# Designing a nanobody against a HicB family antitoxin

The target is a type II toxin-antitoxin system HicB family antitoxin from Actinomycetota, possibly a single domain of it.

Target sequence: MFDVVIVAESEGGYSVFVPELPSVATQGETIEEARTNAQEAIEGYLEVMHEDGLPIPSVHRDRVAVHAA

Starting nanobody, numbered sequentially along the chain: QVQLVESGGGLVQAGDSLRLSCAASGRTSRLFAMAWFRQAPGKEREFVAAILAYRGRTYYADSVRGRFTISKDNAKNTVNLRMNSLKSEDTAIYYCAASDLFVLHNPDLAKYYDYWGQGTQVTVSS

Backbone model:
Amino acid sequence: MFDVVIVAESEGGYSVFVPELPSVATQGETIEEARTNAQEAIEGYLEVMHEDGLPIPSVHRDRVAVHAA
Amino acid sequence: QVQLVESGGGLVQAGDSLRLSCAASGRTSRLFAMAWFRQAPGKEREFVAAILAYRGRTYYADSVRGRFTISKDNAKNTVNLRMNSLKSEDTAIYYCAASDLFVLHNPDLAKYYDYWGQGTQVTVSS
Repeated sequence: MFDVVIVAESEGGYSVFVPELPSVATQGETIEEARTNAQEAIEGYLEVMHEDGLPIPSVHRDRVAVHAA
Repeated sequence: QVQLVESGGGLVQAGDSLRLSCAASGRTSRLFAMAWFRQAPGKEREFVAAILAYRGRTYYADSVRGRFTISKDNAKNTVNLRMNSLKSEDTAIYYCAASDLFVLHNPDLAKYYDYWGQGTQVTVSS
């Protein structure tokens, strides 16, 4: 399971980011298409990294406090 | 850091063929896509063709499909664009672009390419 972030674009359509795999990018015209495209893109990226013998970069998540007005 | 250098542009007549080359140097091991875009005077930059690391998939704009062929020489990190049956509408500056993002579905979007060459002029006279 990989987290995906789907962002509506002002020009239409949806961009997809995969926080655990920051090199993966895709989009779709609907949220459902974006999700389907994300699954295919994640699987393809993992295939290429495996075939090339490249390690999946490690990802660290953190939280930072910000000053609220 | 990746540098891209295009070559092969020139002046040709309609119906002629031309081959563009793009040599990539620097940290090229993480490039997942290479593409050609073009920009004619007074027009927006438009996608021409792309080739992916993923299974060597290729993508073409409808306006060039069947006439242009993109290919990659992995040993030299060089991408070529063979342009057959050139038309006056193909006159433009051709830019090589590369991406370290894995982009399977929308390799035609310029926003995914962070590395760009300086361009090579192709002029097709009627």

All structures and binding effects here are model predictions, not experimental findings.

## D100Y

Consider D100Y, in the binder's CDR3. Relative to the starting design, our first template, predicted affinity is lowered. Asp100 only grazes the target's Ser23, and tyrosine does the same, so the contacts do not explain the loss.

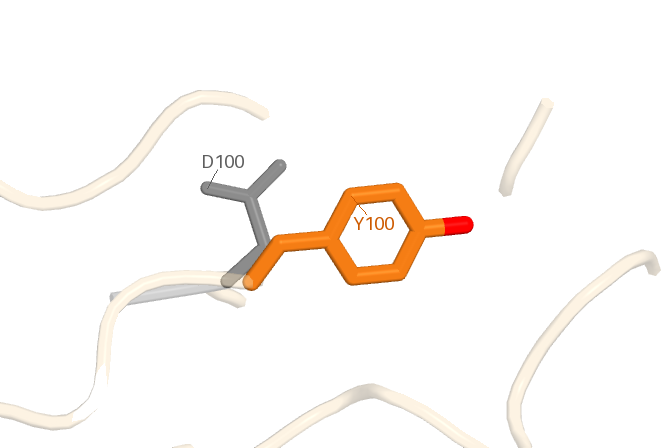
D100Y, with no target residue near enough to draw; close-ups show old side chains in gray, new ones in orange and target residues in blue. Throughout, dashed lines are the polar contacts of just the one model drawn; a bond that most other predictions lack is treated as absent in the text.

## Y54Q/N106Y

In the Y54Q/N106Y variant, the modelled interaction is weakened. In CDR2, Gln54 keeps tyrosine's contacts with the target's helical Gly44 and Val48 and adds a hydrogen bond to Glu47. In CDR3, Tyr106 rests against target Gln27, as asparagine did, while the binder's Phe102 loses target Val24. The new hydrogen bond is evidently not enough, though neither change can be blamed alone.

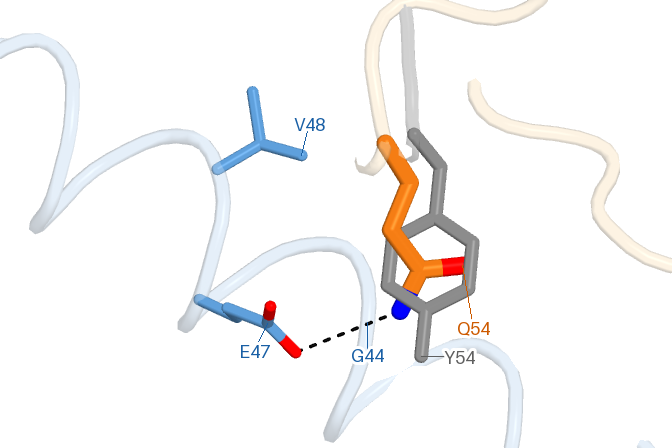
Y54Q with target Gly44, Glu47 and Val48.

## R30Y/N106F

With R30Y/N106F applied, binding is predicted to be enhanced. In CDR1, Arg30 had no lasting contact, whereas Tyr30 lies against the target's Met49 and Leu54, nonpolar partners well suited to a ring. Phe106 keeps the contact with target Gln27, and the binder's Lys111 gains a hydrogen bond to that glutamine. Either change may contribute, and both enter the template.

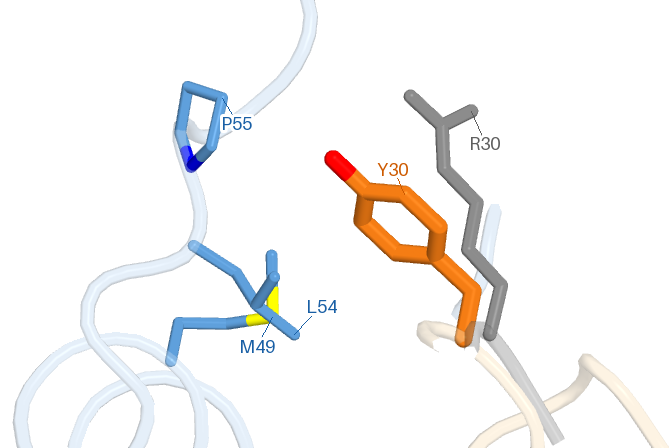
R30Y with target Met49, Leu54 and Pro55.

## Y30L/Y54M

Bearing Y30L/Y54M, the binder is expected to bind much less strongly. Leu30 gives up the target's Met49 and Leu54, while Met54 still meets Gly44 and Val48. The binder's Phe32 and Phe102 also lose target Val48 and Val24, respectively. Both new side chains are hydrophobic, which suggests that ring shape or reach matters at one or both sites.

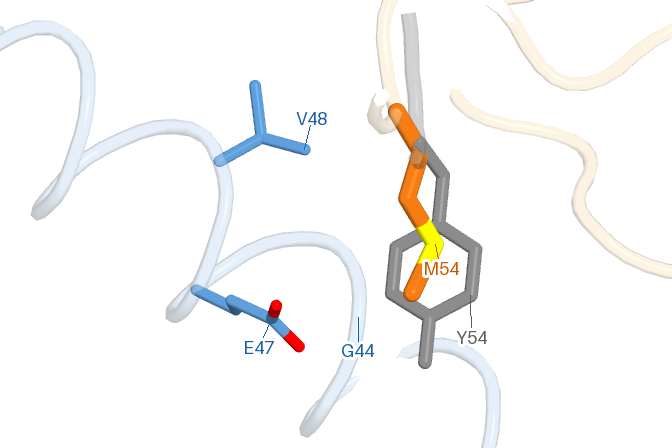
Y54M with target Gly44, Glu47 and Val48.

## Y54R

Honestly, Y54R looks like a large step backward in the prediction. Arg54 keeps the target's Val48 and forms a salt bridge with Asp52, but leaves Gly44, and the binder's Phe102 loses target Val24. Glycine leaves a flat spot on a helix, and a ring probably covers it better than a flexible, charged chain.

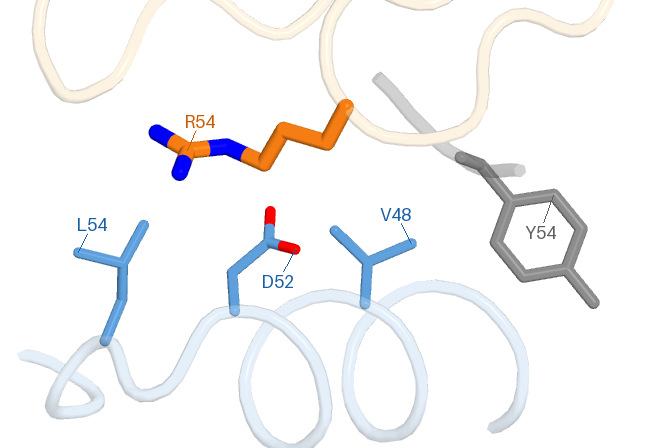
Y54R with target Val48, Asp52 and Leu54, the old binder laid onto the new pose.

## Y54E/L109F

Set against the template, Y54E/L109F has far inferior computed binding. Glu54 retains the target's Val48 but loses Gly44 and brings a negative charge near Glu47. In CDR3, Phe109 settles against target Gln27, which leucine only brushed. Repulsion and the missing ring at 54 are plausible causes, although the changes are not separated.

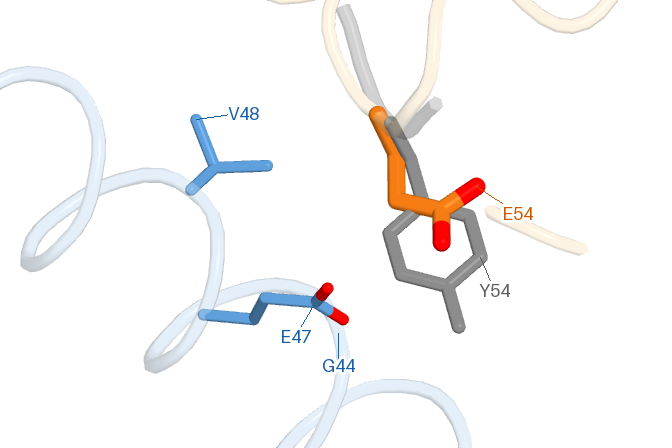
Y54E with target Gly44, Glu47 and Val48.

## S29R/K111E

Consider S29R/K111E: predicted affinity falls below the template's. In CDR1, Ser29 skims the target's Leu54, and arginine merely skims both Leu54 and Asp52. In CDR3, Glu111 drops the hydrogen bond that lysine donated to target Gln27. That loss, with a negative charge added against an acidic target, may be the cost.

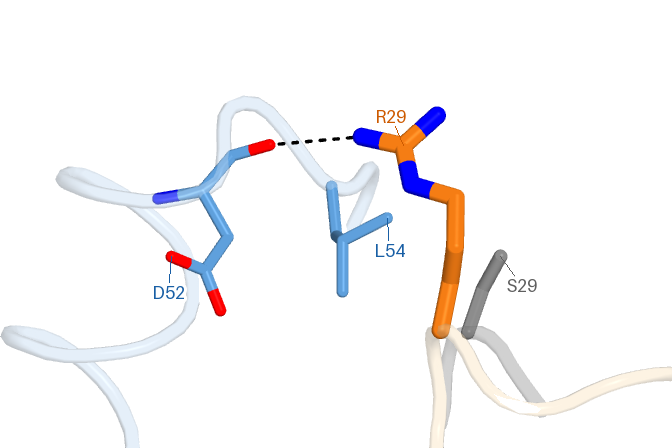
S29R with target Asp52 and Leu54.

## H105Q

In the H105Q variant, the modelled interaction is strengthened. Like histidine, this CDR3 glutamine hydrogen-bonds to the target's Thr26 and Glu40 and lies against Asn37. It packs less against Glu40 but adds a hydrogen bond to the Asn37 backbone. The flexible amide seems a better fit for this polar site between strand and helix, and it joins the template.

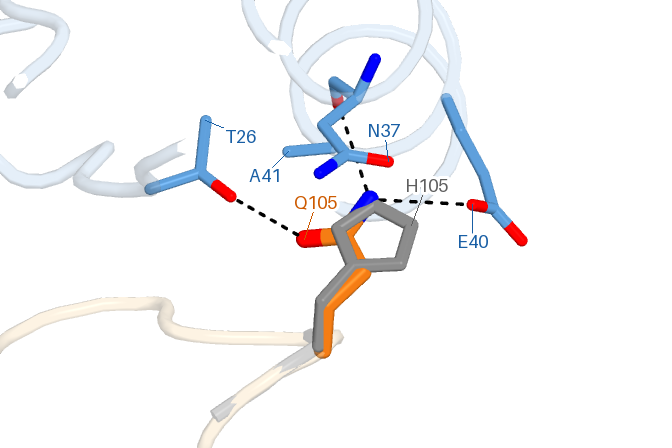
H105Q with target Thr26, Asn37, Glu40 and Ala41.

## F32M/Y112A

With F32M/Y112A applied, predicted binding is greatly reduced. In CDR1, Met32 keeps the target's Tyr45 and Val48 but loses Met49. In CDR3, Ala112 abandons tyrosine's contact with target Ala25 and its hydrogen bond to Gln27.

The effects spread. The binder's Tyr30 loses a hydrogen bond it had been making to the target's Pro55 backbone, Phe102 loses its backbone bond to Ala25, and Leu104 leaves Ala41. Binder Tyr54 picks up target Glu47, but removing both rings appears to loosen the whole interface.

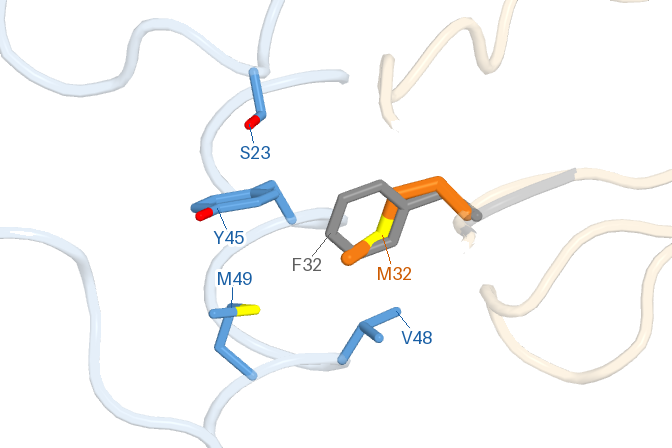
F32M with target Ser23, Tyr45, Val48 and Met49.

## S29D

Bearing S29D, the binder is expected to bind with about unchanged strength. Aspartate, like serine, only brushes the target's Leu54, so the position seems peripheral. The template keeps serine.

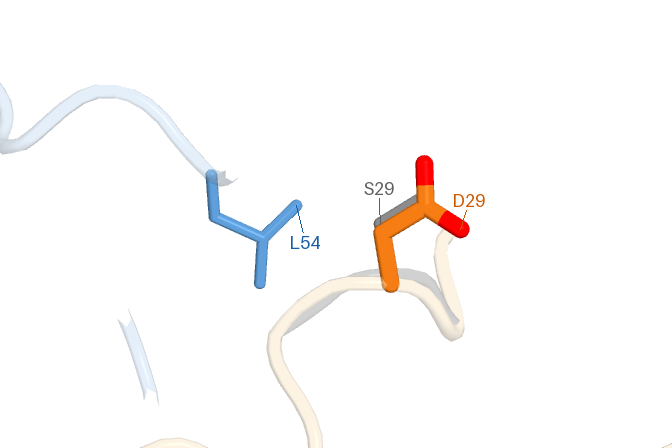
S29D with target Leu54.

## Y30I/Q105H

Y30I/Q105H looks like a step backward in the model. Ile30 loses the target's Met49 and Leu54, along with the Pro55 backbone bond. His105 regains packing against target Glu40 but forfeits the bond to the Asn37 backbone. Histidine has already proved less favorable here, so the cost of isoleucine is uncertain, but like leucine it fails to engage the target.

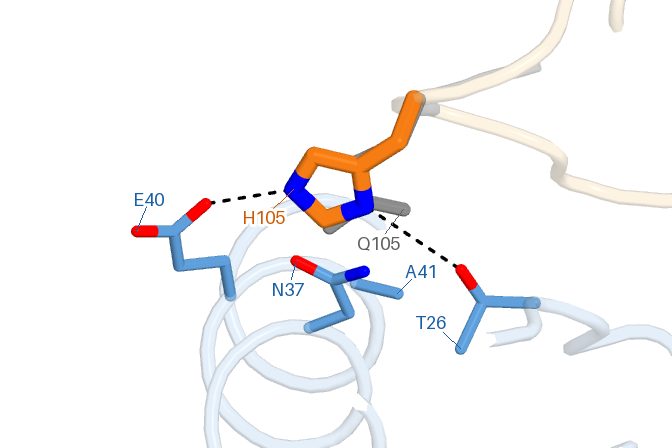
Q105H with target Thr26, Asn37, Glu40 and Ala41.

## D100N

Compared with the template, D100N has practically indistinguishable computed binding. Asparagine grazes the target's Ser23 as aspartate does, so the charge appears dispensable. The binder's Phe102 loses target Val24 at no evident cost, which cautions against blaming that contact for earlier losses. Asp100 stays.

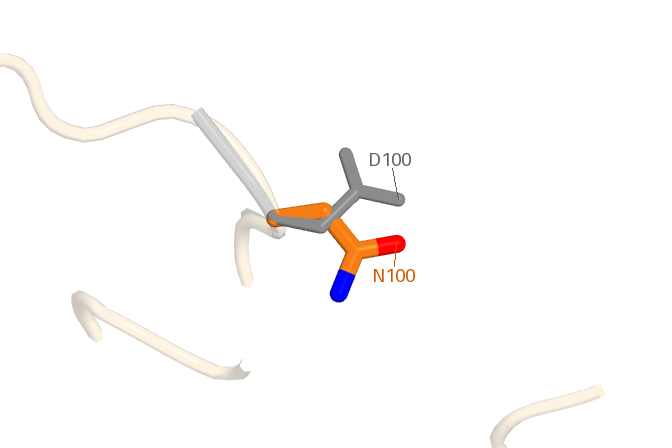
D100N, with no target residue near enough to draw.

## A33N/L101R

Consider A33N/L101R: relative to the template, predicted affinity is raised. In CDR1, neither alanine nor asparagine at 33 holds a target contact. In CDR3, Arg101 touches target Ser23 more lightly than leucine did, while the binder's Tyr112 gains packing against target Gln27. These contacts hardly explain the gain, though a positive charge may suit the acidic target. Both changes are carried forward.

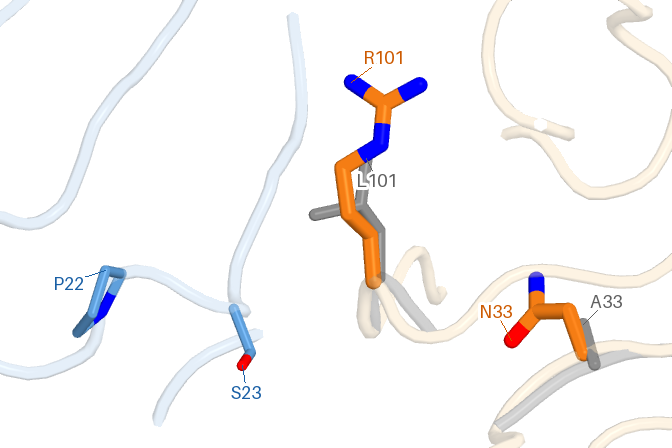
A33N/L101R with target Pro22 and Ser23.

## F102Y

In the F102Y variant, the modelled interaction is severely weakened. Yet this CDR3 residue keeps its backbone hydrogen bonds to the target's Ser23 and Ala25, and its ring still meets Val24, Ala41, Gly44 and Tyr45. The contacts give no reason. My inference is that this snug, largely nonpolar site has no room or partner for a hydroxyl.

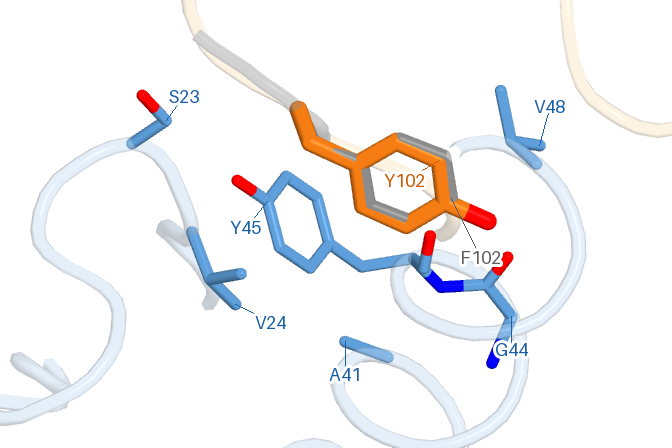
F102Y with target Ser23, Val24, Ala41, Gly44, Tyr45 and Val48.

## F32L/L104A

With F32L/L104A applied, predicted binding is sharply reduced. Leu32 keeps only the target's Tyr45, losing Val48 and Met49. In CDR3, Ala104 no longer reaches target Glu40 and Ala41. The binder's Phe106 gains target Thr26, but that apparently cannot offset shrinking two side chains that cover the helix.

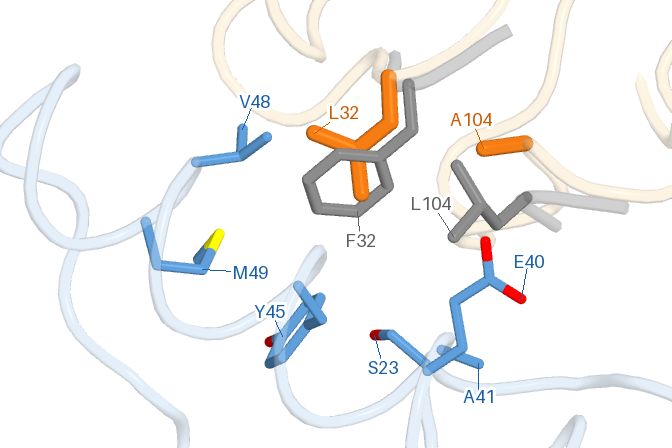
F32L/L104A with target Ser23, Glu40, Ala41, Tyr45, Val48 and Met49.

## Y54W/F102L

Bearing Y54W/F102L, the binder is expected to bind far less strongly. The original rings both sit against the target's helix, sharing Gly44. With one enlarged and the other replaced by leucine, the complex cannot be placed reliably, so we cannot read new contacts or apportion the loss.

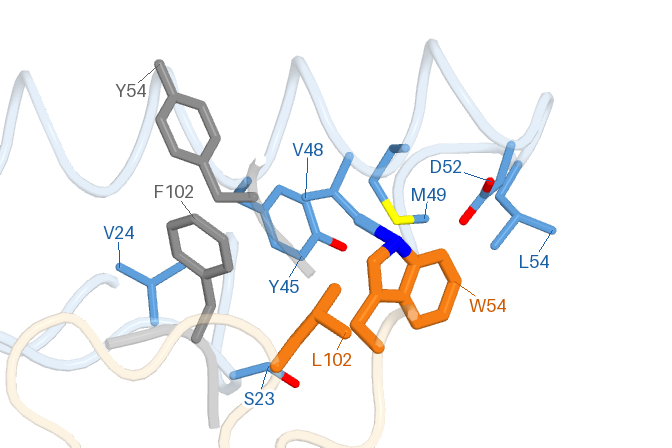
Y54W/F102L with target Ser23, Val24, Tyr45, Val48, Met49, Asp52 and Leu54.

## D100Q

Honestly, D100Q looks like a wash in the prediction. Glutamine, too, makes only glancing contact with the target's Ser23. The position seems to accept modest polar side chains more readily than bulky tyrosine, and the template retains aspartate.

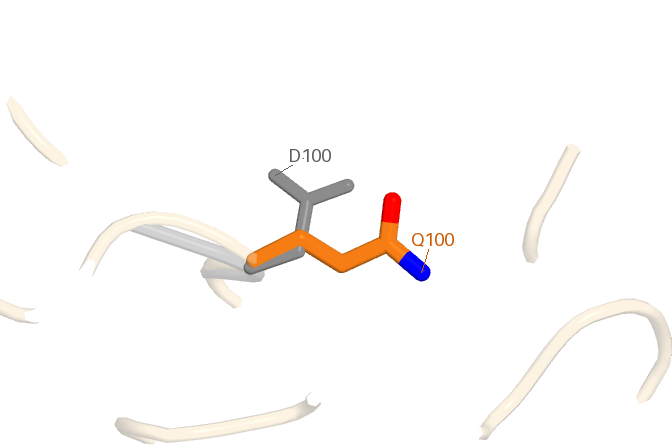
D100Q, with no target residue near enough to draw.

## F106N

Set against the template, F106N has inferior computed binding. Asparagine still touches the target's Gln27, but the binder's Leu104 loses target Ala41 and Tyr112 loses its packing against Gln27. This reversion isolates a benefit of Phe106, whose ring may steady the neighboring CDR3 residues. Phenylalanine stays.

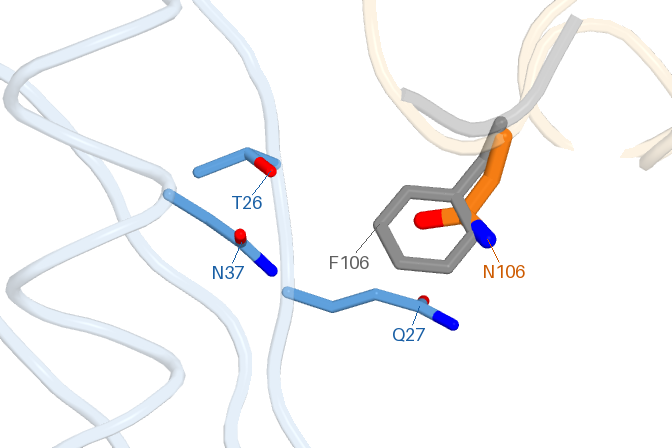
F106N with target Thr26, Gln27 and Asn37.

## The resulting design

The best design carries R30Y/A33N/L101R/H105Q/N106F. It is predicted to bind far better than the starting nanobody, with a confidently modelled interface.

Its sequence: QVQLVESGGGLVQAGDSLRLSCAASGRTSYLFNMAWFRQAPGKEREFVAAILAYRGRTYYADSVRGRFTISKDNAKNTVNLRMNSLKSEDTAIYYCAASDRFVLQFPDLAKYYDYWGQGTQVTVSS

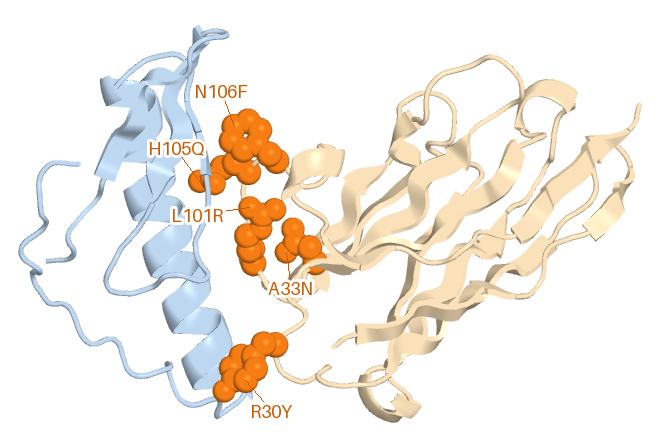
The whole complex, with the target pale blue, the binder pale orange and side chains that differ from the start as orange spheres.

## What this target wants

The predictions favor aromatic cover over the target's helix and its adjoining loops. The binder's Phe102 is central, lying against target Val24, Ala41, Gly44 and Tyr45 while its backbone pairs with Ser23 and Ala25. Binder Tyr54 covers target Gly44 and Val48, Phe32 covers Tyr45, Val48 and Met49, and Tyr30 extends the patch to Leu54 and the Pro55 backbone. Binder Leu104 adds aliphatic bulk against target Glu40 and Ala41. For positions 30, 32 and 104, the evidence comes only from paired changes.

The polar side favors well-placed hydrogen bonds, with binder Gln105 linking target Thr26, Asn37 and Glu40. Around target Gln27, the models favor a ring at binder position 106 and hydrogen bonds from Lys111 and Tyr112. Binder Arg55 forms a salt bridge with target Glu47, though it is never varied. Binder Asn33 and Arg101 help as a pair, for unclear reasons, while positions 29 and 100 tolerate modest polar replacements.

The predictions argue against a hydroxyl on the ring at 102, tyrosine at 100, and trading the interface rings for smaller or more flexible chains. They also disfavor charge at 54, where even a new salt bridge does not make up for the tyrosine.